Designing a minibinder against a bacterial RCK C-terminal domain-containing protein

A surface rich in leucine, isoleucine, valine and phenylalanine poses a problem of fit. Burying such side chains away from water is favorable, but a binder has to match their shape while accommodating the charged groups nearby. This is the problem on our target, a bacterial RCK C-terminal domain-containing protein, where the site spans both strands and helices. All structures and binding effects here come from computation, and none has been observed experimentally.

Target sequence: MKIKTIDIPSVGKRYDITTESNSKFVLIDYFSGLKEIYILKDNQTIGSIKLNNDEANQLAILLSRMFLKDFLEKRIDVIFQSLAIETVKIEEDFKSINKTIEEIKFRTFTRTYIIAIIRNERPLVMPQPSEKILENDILVLLGNIEDIEKAKIYLKNLKT

Starting binder sequence: MSAMDRILAAFAYMVLYLNASPEDKQKNLDNFKRVYDSVPLSDLTPEERDIARKLEIIREVLAQ

Predicted complex (target, then binder):
């Protein structure tokens, strides 16, 4: 796919796109958040659509459906810019072993949720605060990207 | 079970679905749909609503 990017001062960015099948279209990304797509044939506009920011996001998801499904199976954090879901395996050197979620005050110190524990290949969804963290547990964490990195370190060291 | 707990449980089932063996994928997808449908979408706080929009995107991807 061939993409030519043109900055339009005070308006936004223009992308002139030619596909491998030789289809041509223009995407205009306005600073207002409005998107316009112009379909070209023989250098003439034959149609156009307008999308607001939410509609453009929905269209992007639909267009990437198969890719997005495979991507979600491998890497969840990229889709949600500020919100991440990551796993952490509790290794033998983790200080959190044999402590409860409540005891380590996990939510308070990390601003992160433990939304599941995978233990012996069995999921415990939304574990109670009294649930102990055990060696070889896989914790499913949800939180902001920066907070999740700190939460992984906290699980290992229990130091703020 | 609070609205936030239902939202978080739906995310958990999505993760389980993505990581499940072929034989367990449908079970986790069914649990995701069940929990997602239980979220009180009309009565969410702004924070809950923002997170729930992300679940709606996931639901549309998984519903094919």
């Amino acid at each position: 796919m061939k993409i030519k990017t043109i900055d339009i001062p005070s308006v936004g960015k223009r992308y002139d796109i030619t596909t491998e099948s030789n289809s041509k279209f223009v995407l205009i990304d306005y600073f207002s958040g409005l998107k316009e797509i112009y379909i070209l044939k023989d250098n003439q506009t034959i149609g156009s659509i307008k999308l607001n920011n939410d509609e453009a996001n929905q269209l992007a998801i639909l267009l990437s459906r198969m890719f997005l499904k495979d991507f979600l199976e491998k890497r969840i954090d990229v889709i949600f810019q500020s919100l991440a879901i990551e796993t952490v395996k509790i290794e033998e050197d983790f200080k959190s072993i044999n402590k409860t979620i409540e005891e380590i005050k996990f939510r308070t110190f990390t601003r992160t949720y433990i939304i599941a524990i995978i233990r012996n290949e069995r999921p415990l969804v939304m574990p109670q605060p009294s649930e102990k963290i055990l060696e070889n547990d896989i914790l499913v964490l949800l939180g902001n990207i920066e907070d999740i990195e700190k939460a992984k370190i906290y699980l290992k060291n229990l130091k703020t | 079970m609070s609205a936030m707990d239902r939202i978080l449980a739906a995310f958990a089932y999505m993760v389980l679905y993505l990581n499940a063996s072929p034989e367990d994928k449908q079970k986790n997808l069914d649990n995701f749909k069940r929990v997602y449908d239980s979220v009180p979408l009309s009565d969410l706080t702004p924070e809950e609503r923002d997170i729930a929009r992300k679940l709606e995107i996931i639901r549309e991807v998984l519903a094919q």

The binder has 64 residues and three helices. At the start, its helix 1 lies mainly across the target's strands, with L8, F11, A12 and V15 covering a patch formed by target I85, Y113, I115, V125, V140 and L142. Helix 3 meets target residues including I61, L68 and F80. Each round mutates the running best and is compared with it.

Round 1 tries A12F/I58F. Once these mutations are made, the binder is predicted to grip the target more loosely than the starting design does. Binder A12 had rested against target I115 and V125, and binder I58 against target F80. The variant has no reliable pose. Two added rings may crowd the interface, but their effects cannot be separated.

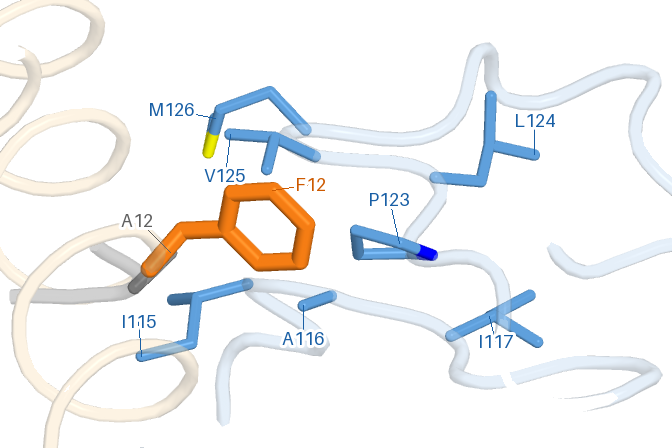
A12F overlaid on the earlier pose near target I115, V125 and M126, with the old side chain gray, the new one orange and target residues blue. Each close-up shows one of several predicted models, with close polar atoms joined by dashes; a bond that most other predictions lack is treated as absent in the text.

Round 2 tries A12G, and the predicted consequence is weakened binding. Again the pose is uncertain. Glycine removes the methyl group that meets target I115 and V125 and also makes a helix less stable, either of which could explain the loss.

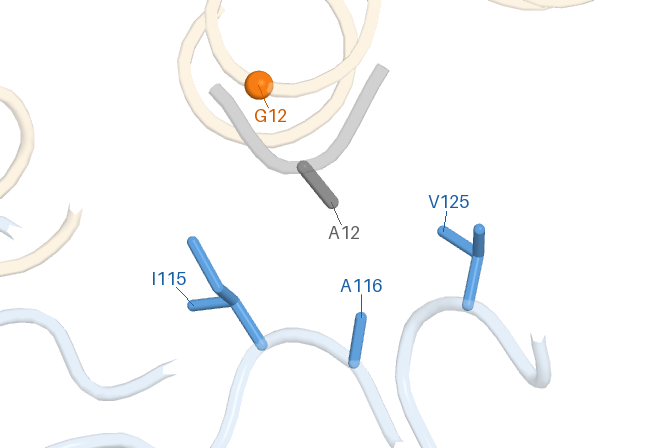
A12G overlaid on the earlier pose, beside target I115, A116 and V125.

In round 3 the mutant is Y13F, and its computed binding is diminished. Binder Y13 lies against target V125 in helix 1, whereas the variant cannot be placed with confidence. Only a hydroxyl is removed, and it had no evident hydrogen bond to the target, so the contacts do not explain the result.

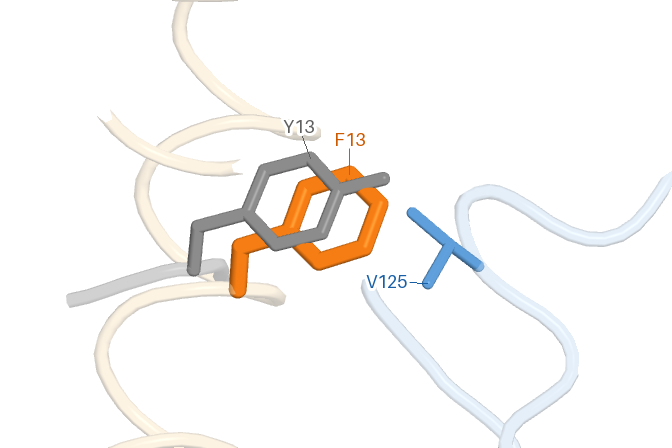
Y13F beside target V125.

In round 4, the V15I/V61R change is predicted to hurt binding. Binder V15 had touched target I85 and V140, while binder V61, in helix 3, had touched target L68 and K69. No dependable pose emerges. Extra bulk at 15 or a positive charge near the target's lysine could be responsible.

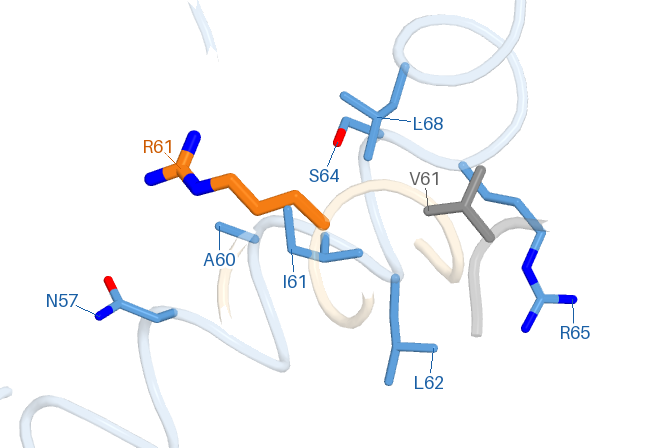
V61R overlaid on the earlier pose, near target I61, R65 and L68.

Round 5 makes L16Y, after which the binder is expected to hold the target more loosely than the running best does. Binder L16 sits against target I118 and P123, and with tyrosine the placement becomes uncertain. A long, rigid ring may not fit where the branched leucine does.

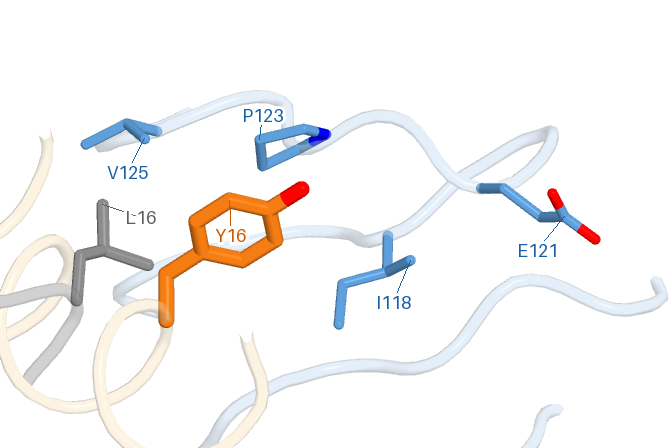
L16Y near target I118, E121, P123 and V125.

Round 6 tries M14I, with strengthened binding as the modelled consequence. Binder M14, in helix 1, only grazes target I76 and I85, and the isoleucine makes no lasting contact with the target. Any benefit is probably indirect, perhaps through the binder's own packing. M14I is carried forward.

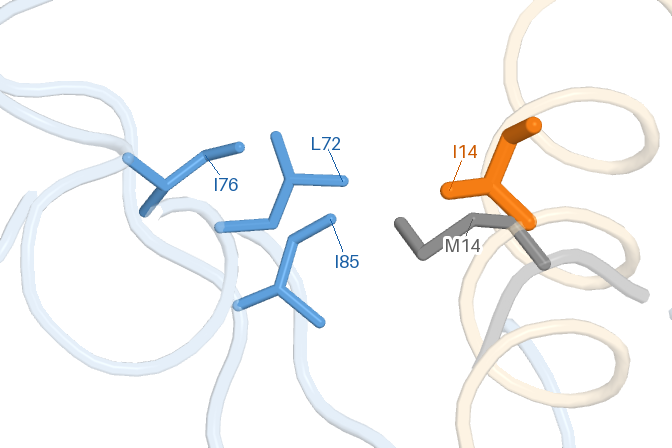
M14I near target L72, I76 and I85.

The round 7 mutant is N28Y/I58V, and predicted binding is enhanced. In binder helix 2, N28 had no regular target partner, but tyrosine reaches target P123. Aromatic rings often stack well on proline. In helix 3, the shorter V58 keeps target L72 and gives up F80.

Elsewhere, binder F11 gains target L83, binder V61 gains target L72, and binder Y17 forms a hydrogen bond to target E73. Binder L8 and L18 lose target L142 and L72, respectively. Neither mutation can take sole credit, and both join the running best.

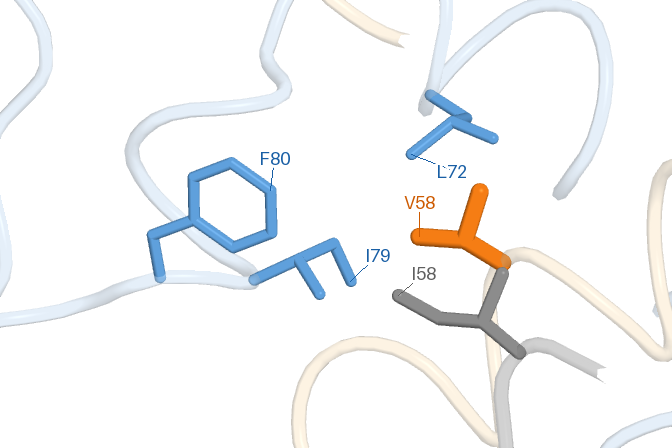
I58V near target L72, I79 and F80.

In round 8, the I57L/L62H change is predicted to hurt binding badly. In helix 3, binder I57 had brushed target I61 and binder L62 had rested on target L72. Neither replacement keeps a steady contact. The pose shifts, binder F11 leaves target L83 and L142, and the hydrogen bond from binder Y17 disappears. A polar histidine may cover leucine poorly, though I57L could also contribute.

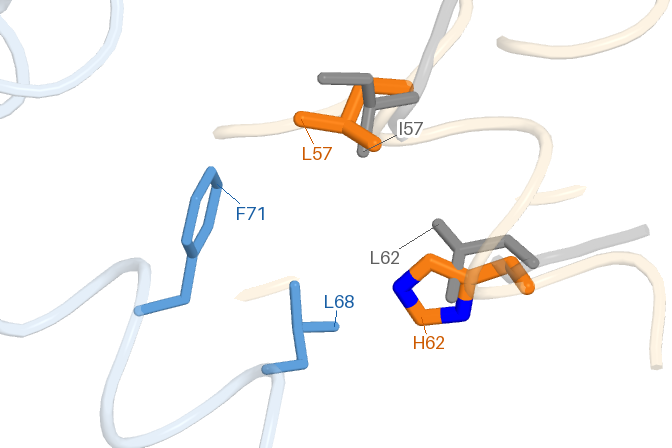
I57L/L62H near target L68 and F71, with the old binder overlaid on the new pose.

Round 9 makes V15T/Y17F, and the binder is expected to grip more loosely than the running best does. Threonine only skims target I85 and V140, which valine had packed against. Phenylalanine lacks the hydroxyl that bonded to target E73 and loses steady contact. New contacts from binder L16 to target I118 and binder L18 to target L72 apparently do not compensate. The lost hydrogen bond is a plausible cause, but it is not tested alone.

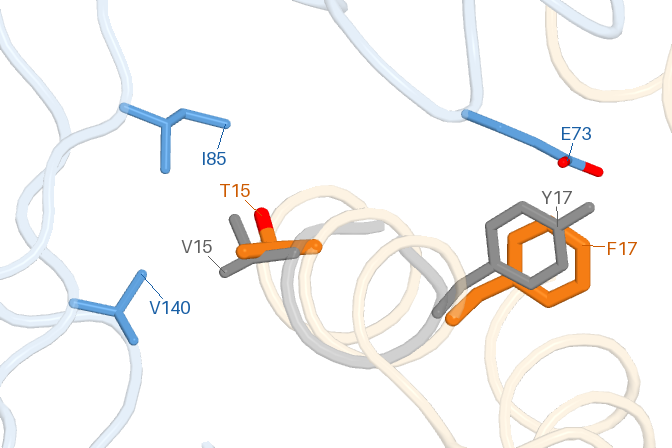
V15T/Y17F near target E73, I85 and V140.

Round 10 tries M4F/E60F, and the computed consequence is stronger binding. Near the start of helix 1, binder M4 hardly reaches target Y113, whereas phenylalanine settles against it, ring to ring. Position 60, in helix 3, has no steady target contact before or after. The aromatic pairing is the visible gain, although E60F may help indirectly. Both mutations are kept.

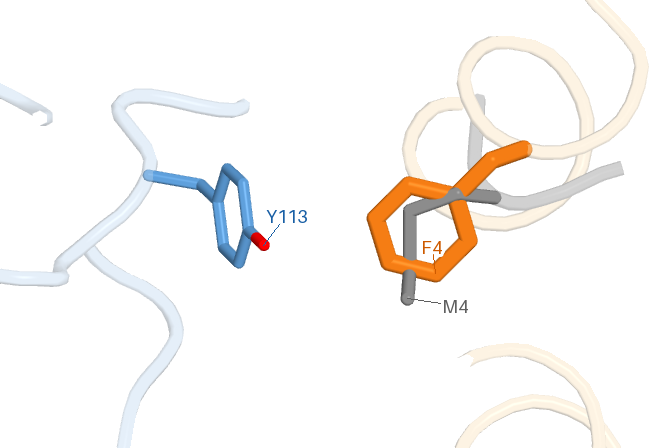
M4F beside target Y113.

In round 11 the mutant is D5N/Y28F, and predicted binding is greatly diminished. Binder position 5 still touches target M126, and position 28 still touches target P123. Binder V58 trades target I79 for F80, and binder Q64 picks up target R65. These modest changes do not account for so large a drop. The lost charge or the lost hydroxyl may matter in ways that contacts do not reveal.

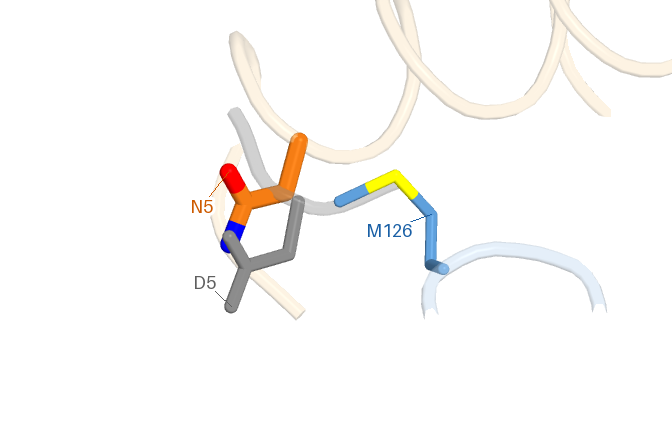
D5N beside target M126.

In round 12, the Q64R change is predicted to be about neutral for binding. This is the binder's C-terminal residue, and neither glutamine nor arginine engages the target consistently here. A flexible, exposed end would be expected to tolerate such a swap. The running best keeps Q64.

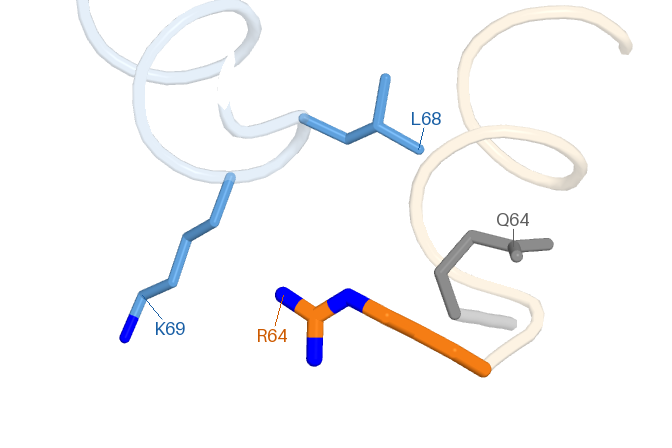
Q64R near target L68 and K69.

Round 13 makes A12F alone, and the binder is predicted to grip far more loosely than the running best does. Alanine's fit against target I115 and V125 gives way to an unreliable pose. Together with round 2, this suggests a shallow space that suits a methyl group, which glycine lacks and phenylalanine far exceeds.

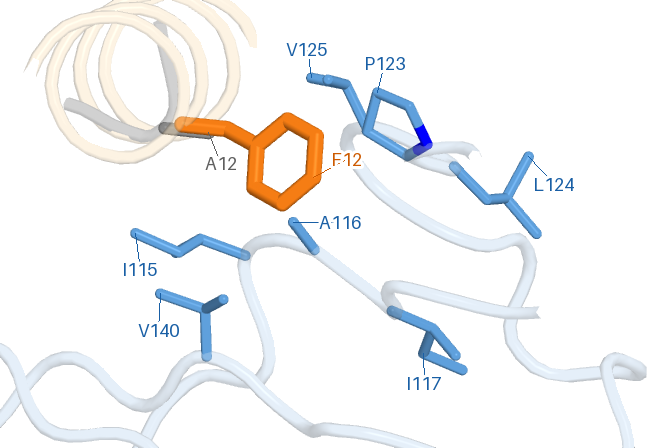
A12F overlaid on the earlier pose, among target I115, A116, P123, V125 and V140.

Round 14 tries R53L/I57Y, with weakened binding as the predicted consequence. In helix 3, binder R53 had lightly touched target D54, and leucine does not. Binder I57 now meets target Q58, I61 and I79, of which tyrosine keeps only I61 and I79, while binder F60 gains target I61. Removing a positive charge near an aspartate may be costly, as may fitting a ring at 57. Either way, the pair is dropped.

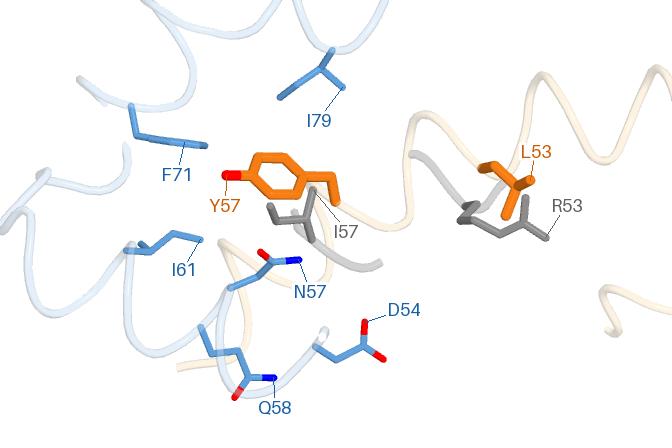
R53L/I57Y near target D54, Q58, I61 and I79.

The round 15 mutant is Y17D, and modelled binding is sharply diminished. In the current running best, binder Y17 only grazes target K69, and aspartate has no steady partner. The pose shifts, and binder F11 loses target F80, L83 and L142. Binder A9, V15 and L16 find new contacts with target M126, I76 and A116, respectively, apparently without making up the loss. A short acidic side chain may be repelled by target E73, to which tyrosine can donate a hydrogen bond.

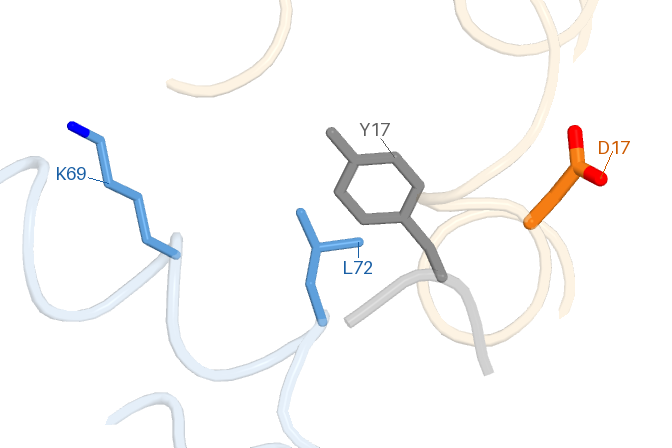
Y17D near target K69 and L72.

In round 16, the F4Y/D5N change is expected to hurt binding severely. Binder position 4 stays on target Y113 and position 5 on target M126, so the contacts offer no explanation. D5N is shared with round 11, which makes it a suspect, perhaps because aspartate stabilizes the positive end of a helix. It is never tested alone, however.

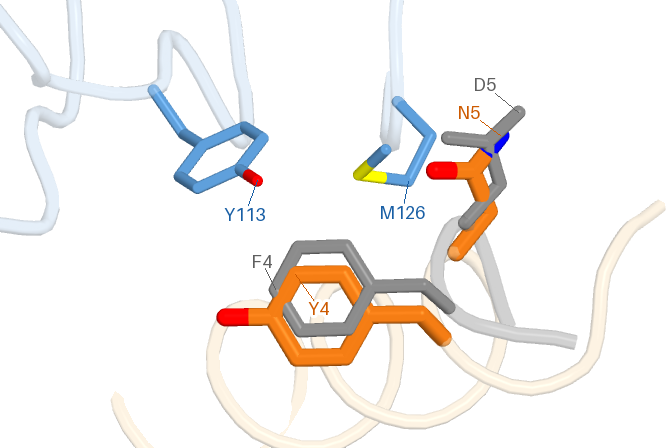
F4Y/D5N beside target Y113 and M126.

Round 17 makes L18S, after which the binder is predicted to hold on much more loosely than the running best does. Binder L18, in helix 1, lies against target E73, while serine only brushes target L72 and E73. Binder I57 and V58 also lose target I79, although binder Y17 gains target E73 and binder V58 gains target F80. Leucine's bulk probably helps seat the binder against this target helix.

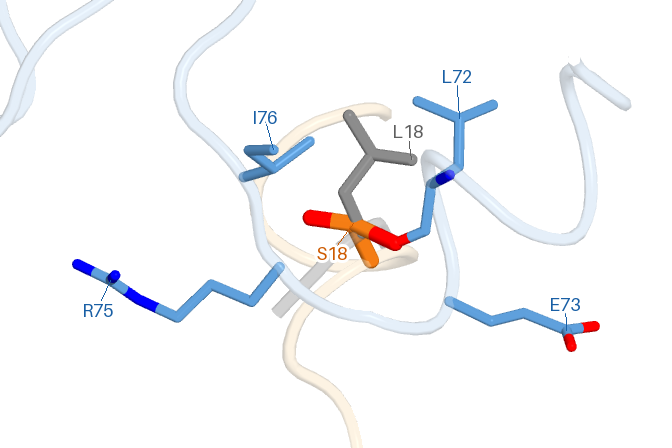
L18S near target L72, E73, R75 and I76.

Round 18 tries V15S, and the predicted consequence is strengthened binding. Valine touches target I85 and V140, while serine keeps only I85, so added contact is not the explanation. Valine, isoleucine and threonine all branch at the beta carbon, and an unbranched residue may let helix 1 sit more comfortably. That inference fits rounds 4 and 9, though each included another mutation. V15S is kept.

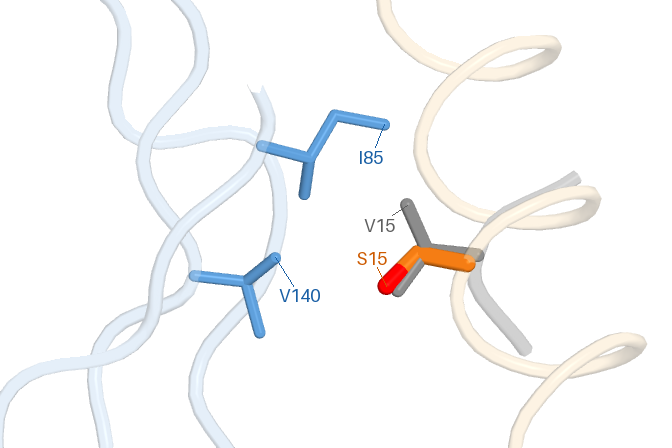
V15S beside target I85 and V140.

The best design overall is the round 18 variant, carrying M4F/M14I/V15S/N28Y/I58V/E60F. It is predicted to bind far better than the start, and its interface is modelled with confidence.

Final binder sequence: MSAFDRILAAFAYISLYLNASPEDKQKYLDNFKRVYDSVPLSDLTPEERDIARKLEIVRFVLAQ

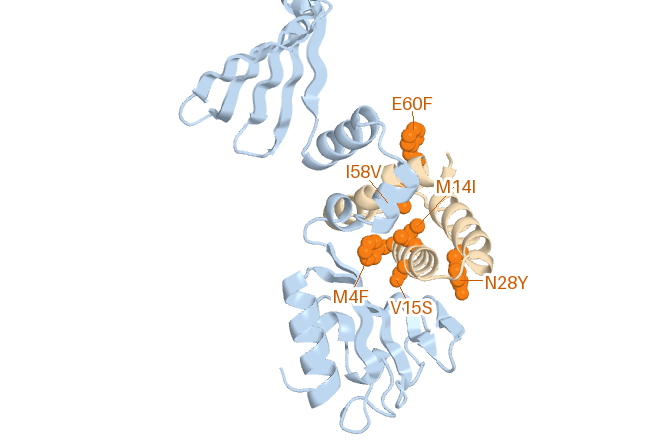
The whole final complex, with the target pale blue, the binder pale orange and side chains that differ from the start shown as orange spheres.

For this target, the predictions favor a mostly nonpolar face on binder helix 1, with side chains sized to each spot. In the final model, binder F4 and L8 cover target Y113, and binder F11 reaches target F80, L83, I85 and L142. Alanine suits position 12, against target I115 and V125, and small serine suits 15, beside target I85. Tyrosine is preferred to phenylalanine at 13. Binder L16 and Y28 both meet target P123, while binder Y17 hydrogen-bonds to target E73 and binder L18 rests on target E73 and I76.

On helix 3, the favored design uses nonpolar I57, V58, F60, V61 and L62 to cover the target's L62, L68, L72 and I79. Binder K54 adds a salt bridge to target D54 and a hydrogen bond to target Q81. Support for individual choices here is weaker, since these positions were mutated only in pairs or not at all.

The predictions argue against glycine or phenylalanine at binder position 12, tyrosine at 16, aspartate at 17 and serine at 18. More tentatively, they discourage replacing binder D5 or putting polar residues at 61 and 62. Overall, they favor a close fit over extra bulk or a larger number of contacts.